Student: The target is a nuclear transport factor 2 family protein from Hyphomicrobiales: MPMFEDQIWRSEERLWLEGPAAYGELLHELCVMVFPAPVGILQGDAIIESLRGVPRWQGVTMTDKLLREPNSDTAMLAYKAEGRRQGSPPYHAYCSSSYVRRGDRWQMTHHQQTPAG

The starting binder is this nanobody: QVQLQESGGGLVQAGGSLKLSCTASGLTKRIFLMGWFRQIARKKREFVASIRIVGGKPNYLDSVKGRFIISRDDAKNTLYLQMNSLKPEDTAVYYCAALKSWWDVRDWEDTAYWGQGTQVTVSS

Predicted starting complex, target first:
């Protein structure tokens, strides 16, 4: 089985649904995340510390999934997300992420969301 | 319940300055970011400036960068917006907002706490 692709997509899903422990495991220390205003650009400890005690998405559906490998140590993802949370309408965004290989593990280096109209 | 109350709006001549305040009550430890938005006529509210509660990192709309300064006094639970070099196009109702998380920002009208707004009018 091509477990490496399944592992990366599972990692992406965990970063939507899970909290600080998953981020500590799955984020590269130089990871940058980009969101629309008012949030903007997050990096470093701000990504993980801002998740403490905050509820996460209760569900996510990822469609139009694309994974590209510029080289054996790099993966790039693109997909459309539907994030779901009780008490709010579904959130839709086109997303991109990048991962680098560190030994036997893949860690996220970049994530960006573009809300879909 | 979280309540936000703005003050400091008013009438000012172009080139002048105003300082807006937003005092929060009932605020929990779950607020990620506070910010200012403005609304002109019947348009959607426009982001102006924000500041993260932890770390104090500010973010600005490009057209106000260098003219507006956002800050927060944790002891008073008060958010400020110093507005300098004001222009007629800055005329709007200014709203204070508090956001609970960074990952739900597209639905900010439904998920943020909002004040009732304060009018800023800049005359030429």
């Amino acid at each position: 089985m091509p477990m490496f692709e399944d592992q990366i997509w599972r990692s992406e899903e965990r970063l939507w649904l899970e909290g600080p422990a998953a981020y500590g495991e799955l984020l590269h220390e130089l990871c940058v995340m980009v969101f629309p205003a008012p949030v903007g650009i997050l990096q470093g400890d701000a990504i993980i510390e801002s998740l403490r005690g905050v509820p996460r998405w209760q569900g996510v559906t990822m469609t139009d999934k694309l994974l590209r490998e510029p080289n054996s140590d790099t993966a790039m993802l693109a997909y459309k997300a539907e994030g779901r949370r009780q008490g709010s309408p579904p959130y839709h965004a086109y997303c991109s992420s990048s991962y680098v290989r560190r030994g036997d593990r893949w860690q996220m280096t970049h994530h960006q969301q573009t809300p879909a109209g | 319940q979280v309540q936000l109350q703005e003050s400091g709006g008013g009438l000012v001549q172009a080139g002048g300055s105003l300082k807006l305040s937003c005092t929060a009550s009932g605020l929990t430890k779950r607020i990620f970011l506070m910010g200012w938005f403005r609304q002109i006529a019947r348009k959607k509210r426009e982001f102006v400036a924000s500041i993260r509660i932890v770390g104090g990192k500010p973010n600005y709309l490009d057209s106000v960068k260098g003219r507006f300064i956002i800050s927060r006094d944790d002891a008073k639970n008060t958010l400020y917006l110093q507005m300098n070099s004001l222009k007629p196009e800055d005329t709007a109702v200014y709203y204070c907002a508090a956001l609970k998380s960074w990952w739900d920002v597209r639905d900010w009208e439904d998920t943020a706490y909002w004040g009732q707004g304060t009018q800023v009018t800049v005359s030429s």

Tutor: Every structure and binding outcome here is a computed prediction, not a measurement.

Student: The first round is R30W/L33R, numbering sequentially along each chain. The binder's Arg30 grazes target Gly53, and its Leu33 rests on target Pro38. Is the pair harmful or helpful?

Tutor: Harmful, the prediction suggests, so the starting design remains the incumbent, the best so far. The variant has no reliable placement on the target, so its contacts are unknown. A charge where leucine met proline may be unwelcome, but either change could be responsible.

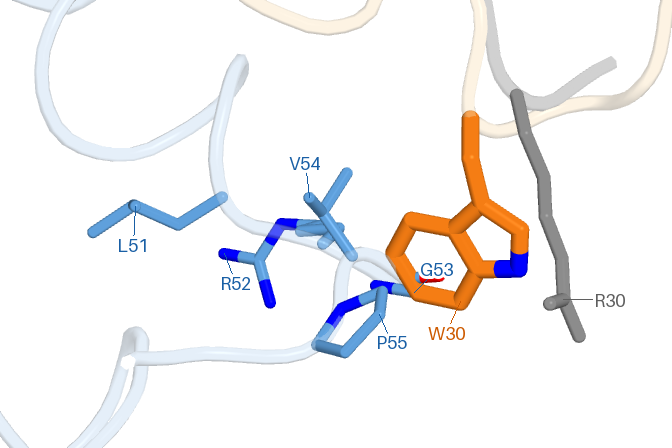
R30W, overlaid on the earlier design's pose near target Gly53 and Val54, with the old side chain gray, the new one orange and target residues blue. Only one of the repeated predictions is pictured each time, with dashes for its possible hydrogen bonds; the text goes by what most predictions agree on, which may be fewer bonds.

Student: Asp110, in the binder's CDR3 loop, has no steady contact with the target. Would the binder bind better or worse after D110T?

Tutor: Neither, it is predicted to be similar, and the incumbent stays. Threonine finds no partner either, which may be why it matters little, although binder Leu99 and Trp103 lose some packing.

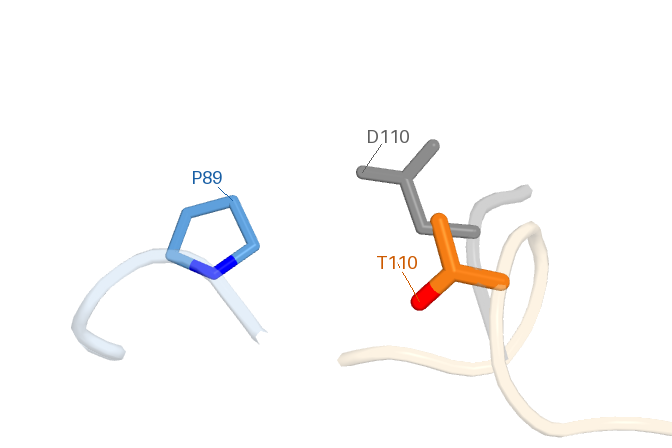
D110T, shown with target Pro89.

Student: Binder Ser101 just brushes target Val54. Suppose S101G were present. Would this become a poorer binder?

Tutor: No, it is expected to be about as good as before, and serine is kept. Glycine lightly touches target Ser50, while binder Phe32 and Trp103 shed some packing. The serine side chain seems to contribute little in this design.

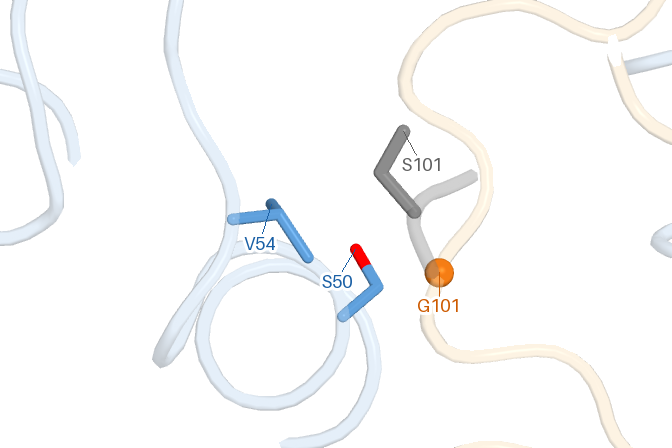
S101G beside target Ser50 and Val54.

Student: Binder Trp103 lies against target Val54, Pro55, Arg56 and Trp57. Is W103Y harmful or helpful?

Tutor: Harmful, as modelled, so it is dropped. No dependable pose emerges. The smaller ring may cover that stretch less well, but there are no new contacts to check that against.

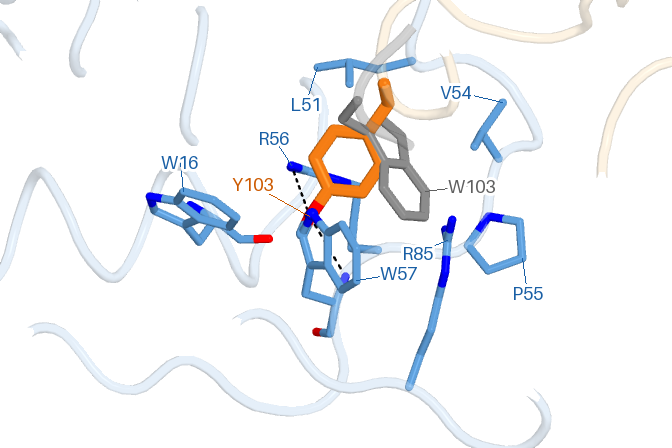
W103Y among target Val54, Pro55, Arg56, Trp57 and Arg85.

Student: In CDR3, Arg106 leans on target Tyr91 and Pro115, while Asp107 has no stable partner. Would binding be better or worse after R106G/D107M?

Tutor: Far better, by prediction, and both changes enter the incumbent. Gly106 only skims Tyr91 and Pro115, while Met107 settles against target Pro89 and Tyr91. Binder Trp103 also gains a hydrogen bond to the backbone of target Pro55. Methionine's flexible, nonpolar chain plausibly suits those rings, and removing arginine may relieve crowding, but the credit cannot be divided.

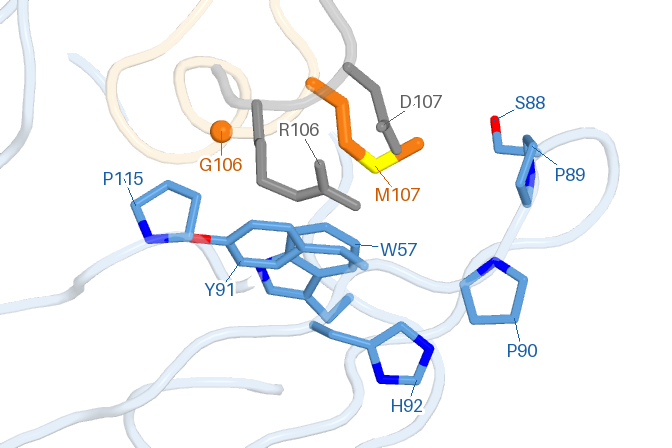
R106G/D107M with target Pro89, Tyr91 and Pro115.

Student: Binder Asp110 still has no steady hold on the target. Suppose D110F were present. Would the binder be poorer?

Tutor: Yes, it is predicted to be poorer, so aspartate stays. Phe110 makes no lasting contact either. Leaving a hydrophobic ring without a partner may be costly, though the contacts don't really explain the decline.

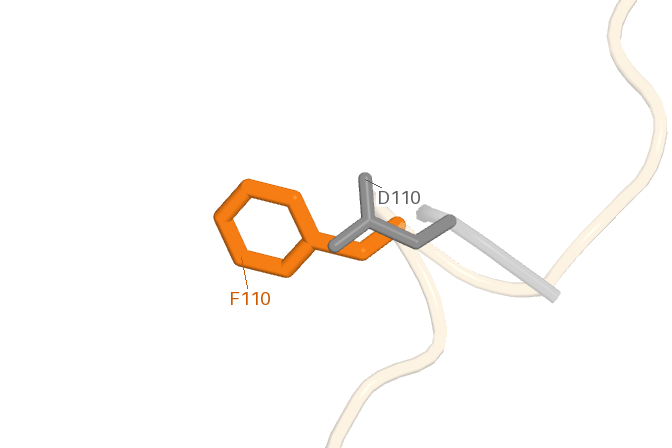
D110F, with no target residue near enough to draw.

Student: Phe32, in CDR1, sits against target Val39, Leu42 and Ser50. Is F32L harmful or helpful?

Tutor: Very harmful in the prediction, and the incumbent stands. Leucine keeps Val39 but loses Leu42 and Ser50, and contacts gained elsewhere don't compensate. Being hydrophobic seems insufficient here: the patch probably needs the reach and flat face of the ring.

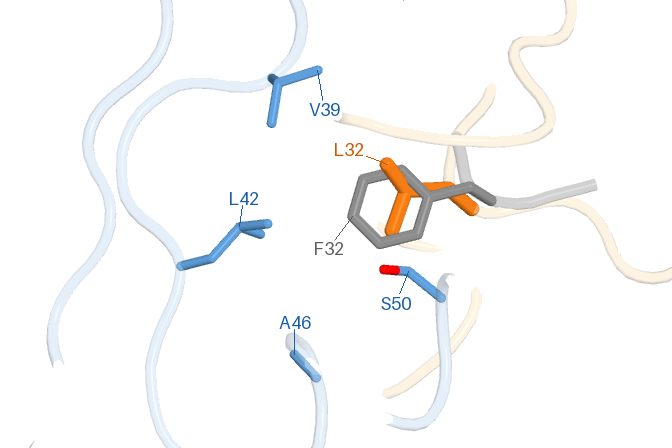
F32L facing target Val39, Leu42 and Ser50.

Student: The binder's own Ser50 touches target Pro38 and hydrogen-bonds to its backbone. Binder Val105 nestles among target Phe35, Pro36, Pro38 and Val39. Would it bind better or worse after S50W/V105Y?

Tutor: Far worse, as computed, so neither is kept. Trp50 retains the Pro38 contacts and adds target Ala37. Tyr105 loses Phe35, but reaches target Pro115 and hydrogen-bonds to the Ala37 backbone. Meanwhile binder Trp103 loses its bond to target Pro55, and binder Met107 leaves target Pro89. Bulky rings around this loop may displace the rest of the interface, so new contacts need not mean progress.

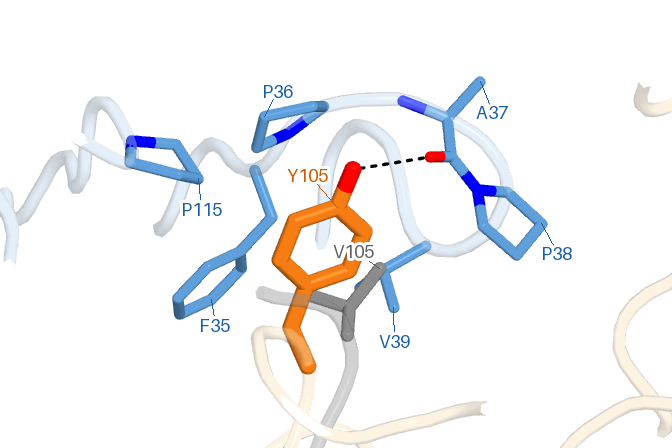
V105Y against the target loop from Phe35 to Val39, with Pro115.

Student: Binder Trp103 now contacts target Leu51, Val54, Arg56 and Trp57, besides bonding to the Pro55 backbone. Suppose W103D were present. Would that make a poorer binder?

Tutor: No, a better one is predicted, and it becomes the incumbent. Asp103 forms a salt bridge with Arg56, and both hydrogen-bonds to and rests against Trp57. Binder Trp102 also regains target Leu51. A carboxylate that complements the arginine's charge seems worth more here than broad aromatic coverage.

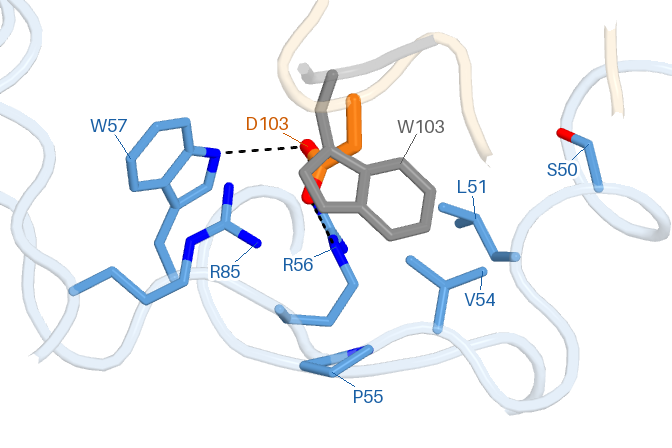
W103D with target Arg56, Trp57 and Arg85.

Student: Asn59, in CDR2, makes only glancing contact with target Pro38, Val39 and Gly40. Is N59L harmful or helpful?

Tutor: Helpful, according to the prediction, and it is carried forward. Leu59 lies against target Ala37 and Pro38. Their side chains are nonpolar, so leucine probably matches them better than a polar amide does.

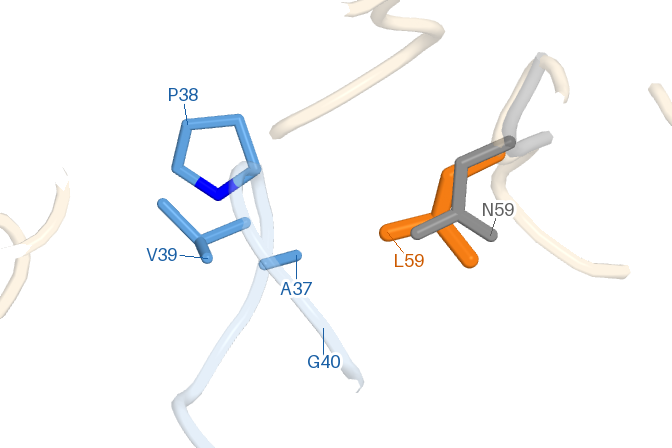
N59L beside target Ala37, Pro38, Val39 and Gly40.

Student: Binder Phe32 still spans target Val39, Leu42 and Ser50. Would binding be better or worse after F32G?

Tutor: Worse, as modelled, so phenylalanine remains. Glycine has no side chain to offer and makes no steady contact. Together with the leucine result, this suggests that the ring's coverage of the patch matters.

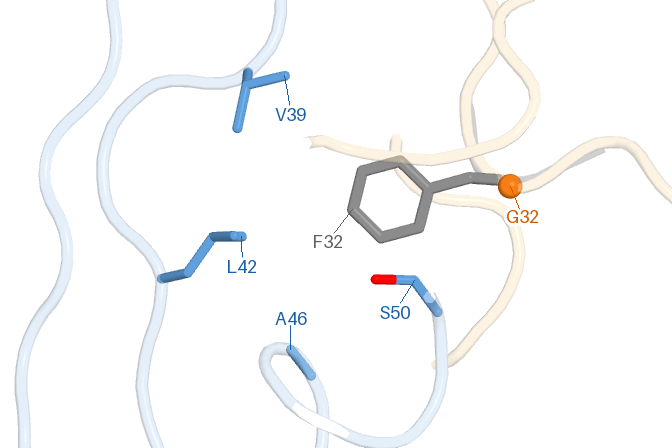
F32G opposite target Val39, Leu42 and Ser50.

Student: Binder Leu33 touches target Pro38 and Val39, and binder Leu99 also meets Pro38. Suppose L33M/L99H were present. Would the binder become poorer?

Tutor: Yes, a poorer one is expected, and both leucines stay. Met33 keeps the same partners, but His99 loses Pro38, and binder Phe32 slips off Val39. The more polar histidine is a reasonable suspect, though this round does not isolate it.

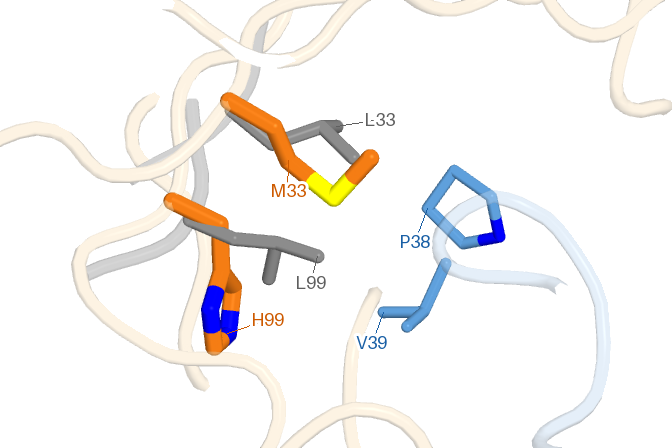
L33M/L99H around target Pro38 and Val39.

Student: Binder Ser101 now sits against target Val54. In this incumbent, is S101G harmful or helpful?

Tutor: Harmful this time, by prediction, so it is set aside. Gly101 gives up Val54 and merely grazes target Ser50, while binder Leu33, Asp104 and Met107 lose some packing. The same change looks neutral when serine hardly reaches Val54, so its cost probably depends on how the surrounding loop sits.

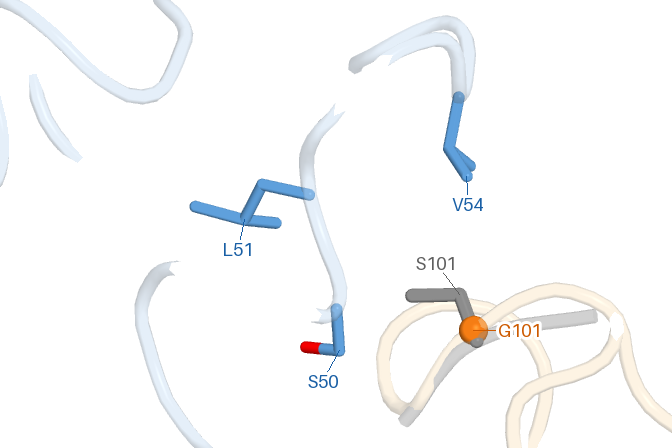
S101G near target Ser50, Leu51 and Val54.

Student: With binder Leu33 on target Pro38 and Val39, would it bind better or worse after L33V?

Tutor: Neither, computed binding is similar, and the incumbent keeps leucine. The shorter valine holds Pro38 but not Val39, which suggests that reaching Val39 from this position is dispensable.

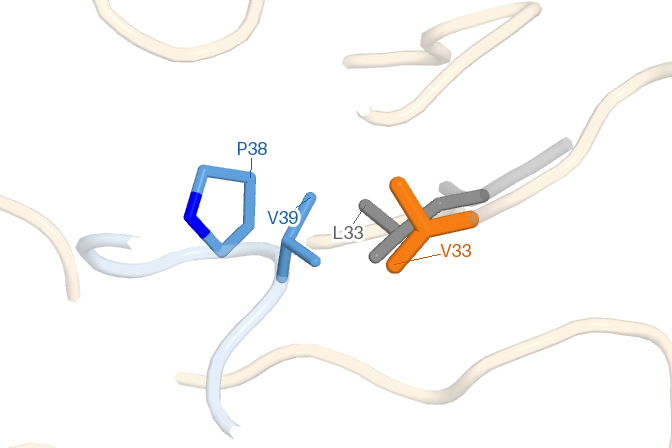
L33V next to target Pro38 and Val39.

Student: Binder Trp108 rests on target Pro38, and Asp110 remains without a steady partner. Suppose W108L/D110F were present. Would this be a poorer binder?

Tutor: No, a better one in the prediction, and both join the incumbent. Leu108 keeps Pro38, and Phe110 now lies against target Ser88 and Pro89. Target Arg85 loses its salt bridge to binder Asp104 but gains a backbone hydrogen bond with binder Asp103.

D110F alone is unfavorable in the earlier design, so a smaller residue at 108 may let the ring reach the target. That is uncertain, since positions 59 and 103 also differ between those rounds, and W108L is never seen alone.

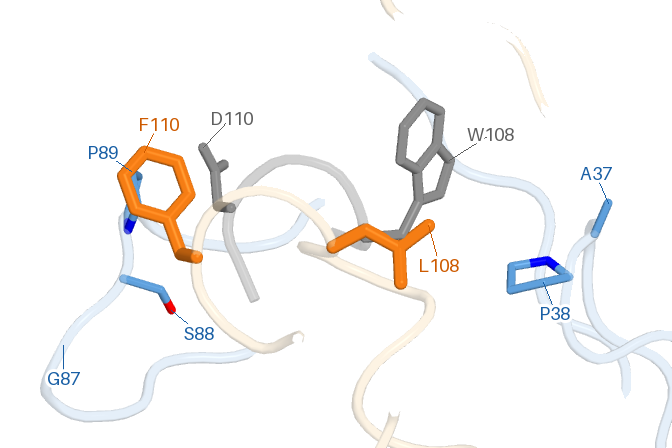
W108L/D110F with target Pro38, Ser88 and Pro89.

Student: Binder Asp103 now forms salt bridges with target Arg56 and Arg85 and hydrogen-bonds to Trp57, while binder Gly106 skims target Tyr91. Is D103W/G106Y harmful or helpful?

Tutor: Strongly harmful, as predicted, and the incumbent is unchanged. Trp103 recovers its earlier packing and its bond to the target's Pro55 backbone. Tyr106 meets target Phe35, Pro36, Tyr91, Gln113 and Pro115. Yet Asp103's salt bridges are gone, and binder Leu108 leaves target Pro38. Losing the charge pairing probably hurts, and tyrosine may add crowding or restrict a bend that glycine allows.

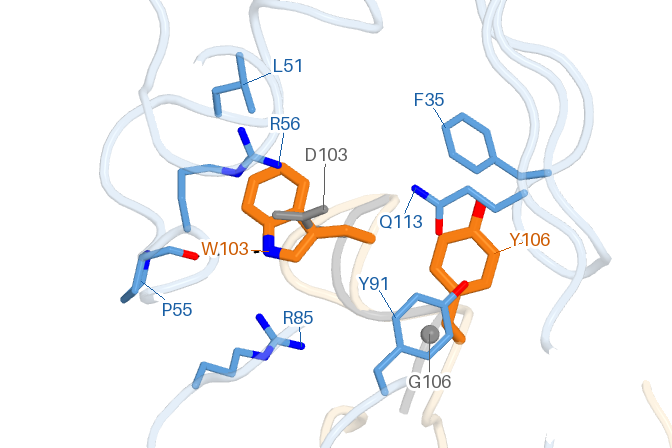
D103W/G106Y among target Phe35, Arg56, Arg85, Tyr91 and Gln113.

Student: Binder Asp103 has those same partners, and binder Leu108 touches target Pro38. Would binding be better or worse after D103Y/L108Y?

Tutor: Far worse, the prediction says, so neither is adopted. Tyr103 lies along target Leu51 and Val54 through Trp57, bonding to the Pro55 backbone, but a neutral ring cannot replace the salt bridges. Tyr108 hardly reaches target Ala37 and Pro38, and binder Phe110 loses target Ser88. Both the lost charge and the renewed bulk at 108 may contribute.

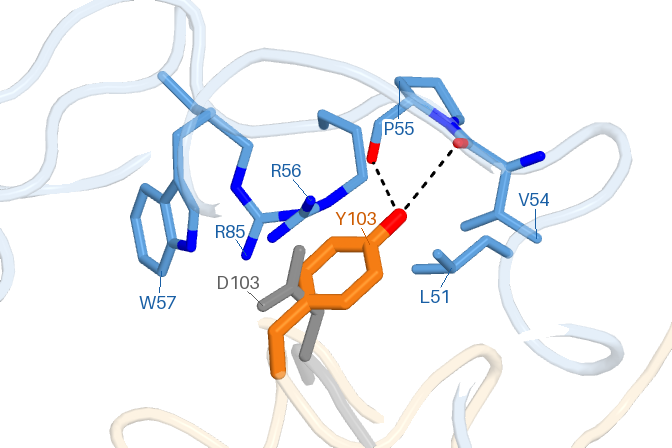
D103Y with target Pro55, Arg56, Trp57 and Arg85.

Student: Which design comes out best overall?

Tutor: The one carrying N59L/W103D/R106G/D107M/W108L/D110F. It is predicted to bind far better than the start, with a confidently modelled interface: QVQLQESGGGLVQAGGSLKLSCTASGLTKRIFLMGWFRQIARKKREFVASIRIVGGKPLYLDSVKGRFIISRDDAKNTLYLQMNSLKPEDTAVYYCAALKSWDDVGMLEFTAYWGQGTQVTVSS

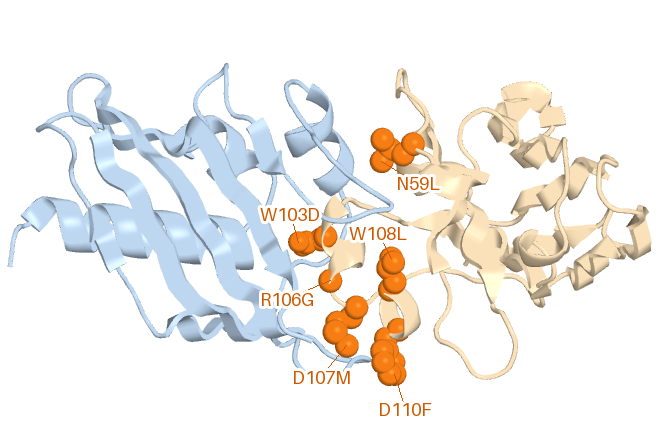
The whole final complex, with the target pale blue, the binder pale orange and side chains that differ from the start as orange spheres.

Student: So what does this target want from a binder?

Tutor: The predictions favor a largely nonpolar cradle around target Pro38 and Val39. Binder Leu33, Phe37, Phe47, Leu99, Val105 and Leu108 supply it, with the small binder Ser50 bonding to the Pro38 backbone. Leucine is also favored at 59, although its packing is not evident in the final model.

Large rings appear to belong at binder 32, covering target Val39, Leu42 and Ser50, and at 102. Trp102 is never varied, but it lies among target Tyr23, Met33, Phe35 and nearby aliphatic residues. At binder 103, the predictions favor aspartate, facing target Arg56, Trp57 and Arg85. They also favor Gly106 with Met107, and Leu108 with Phe110, each supported only as a pair, bringing nonpolar side chains against target Ser88, Pro89 and Tyr91.

On the binder, they disfavor shrinking Phe32, putting rings at 103, enlarging 50 and 105 together, and removing Ser101 once it meets the target. Paired changes that bring arginine or histidine into the cradle also fare poorly. Matching the local chemistry seems to count for more than adding bulk, and a change is worth reconsidering once its neighbors differ.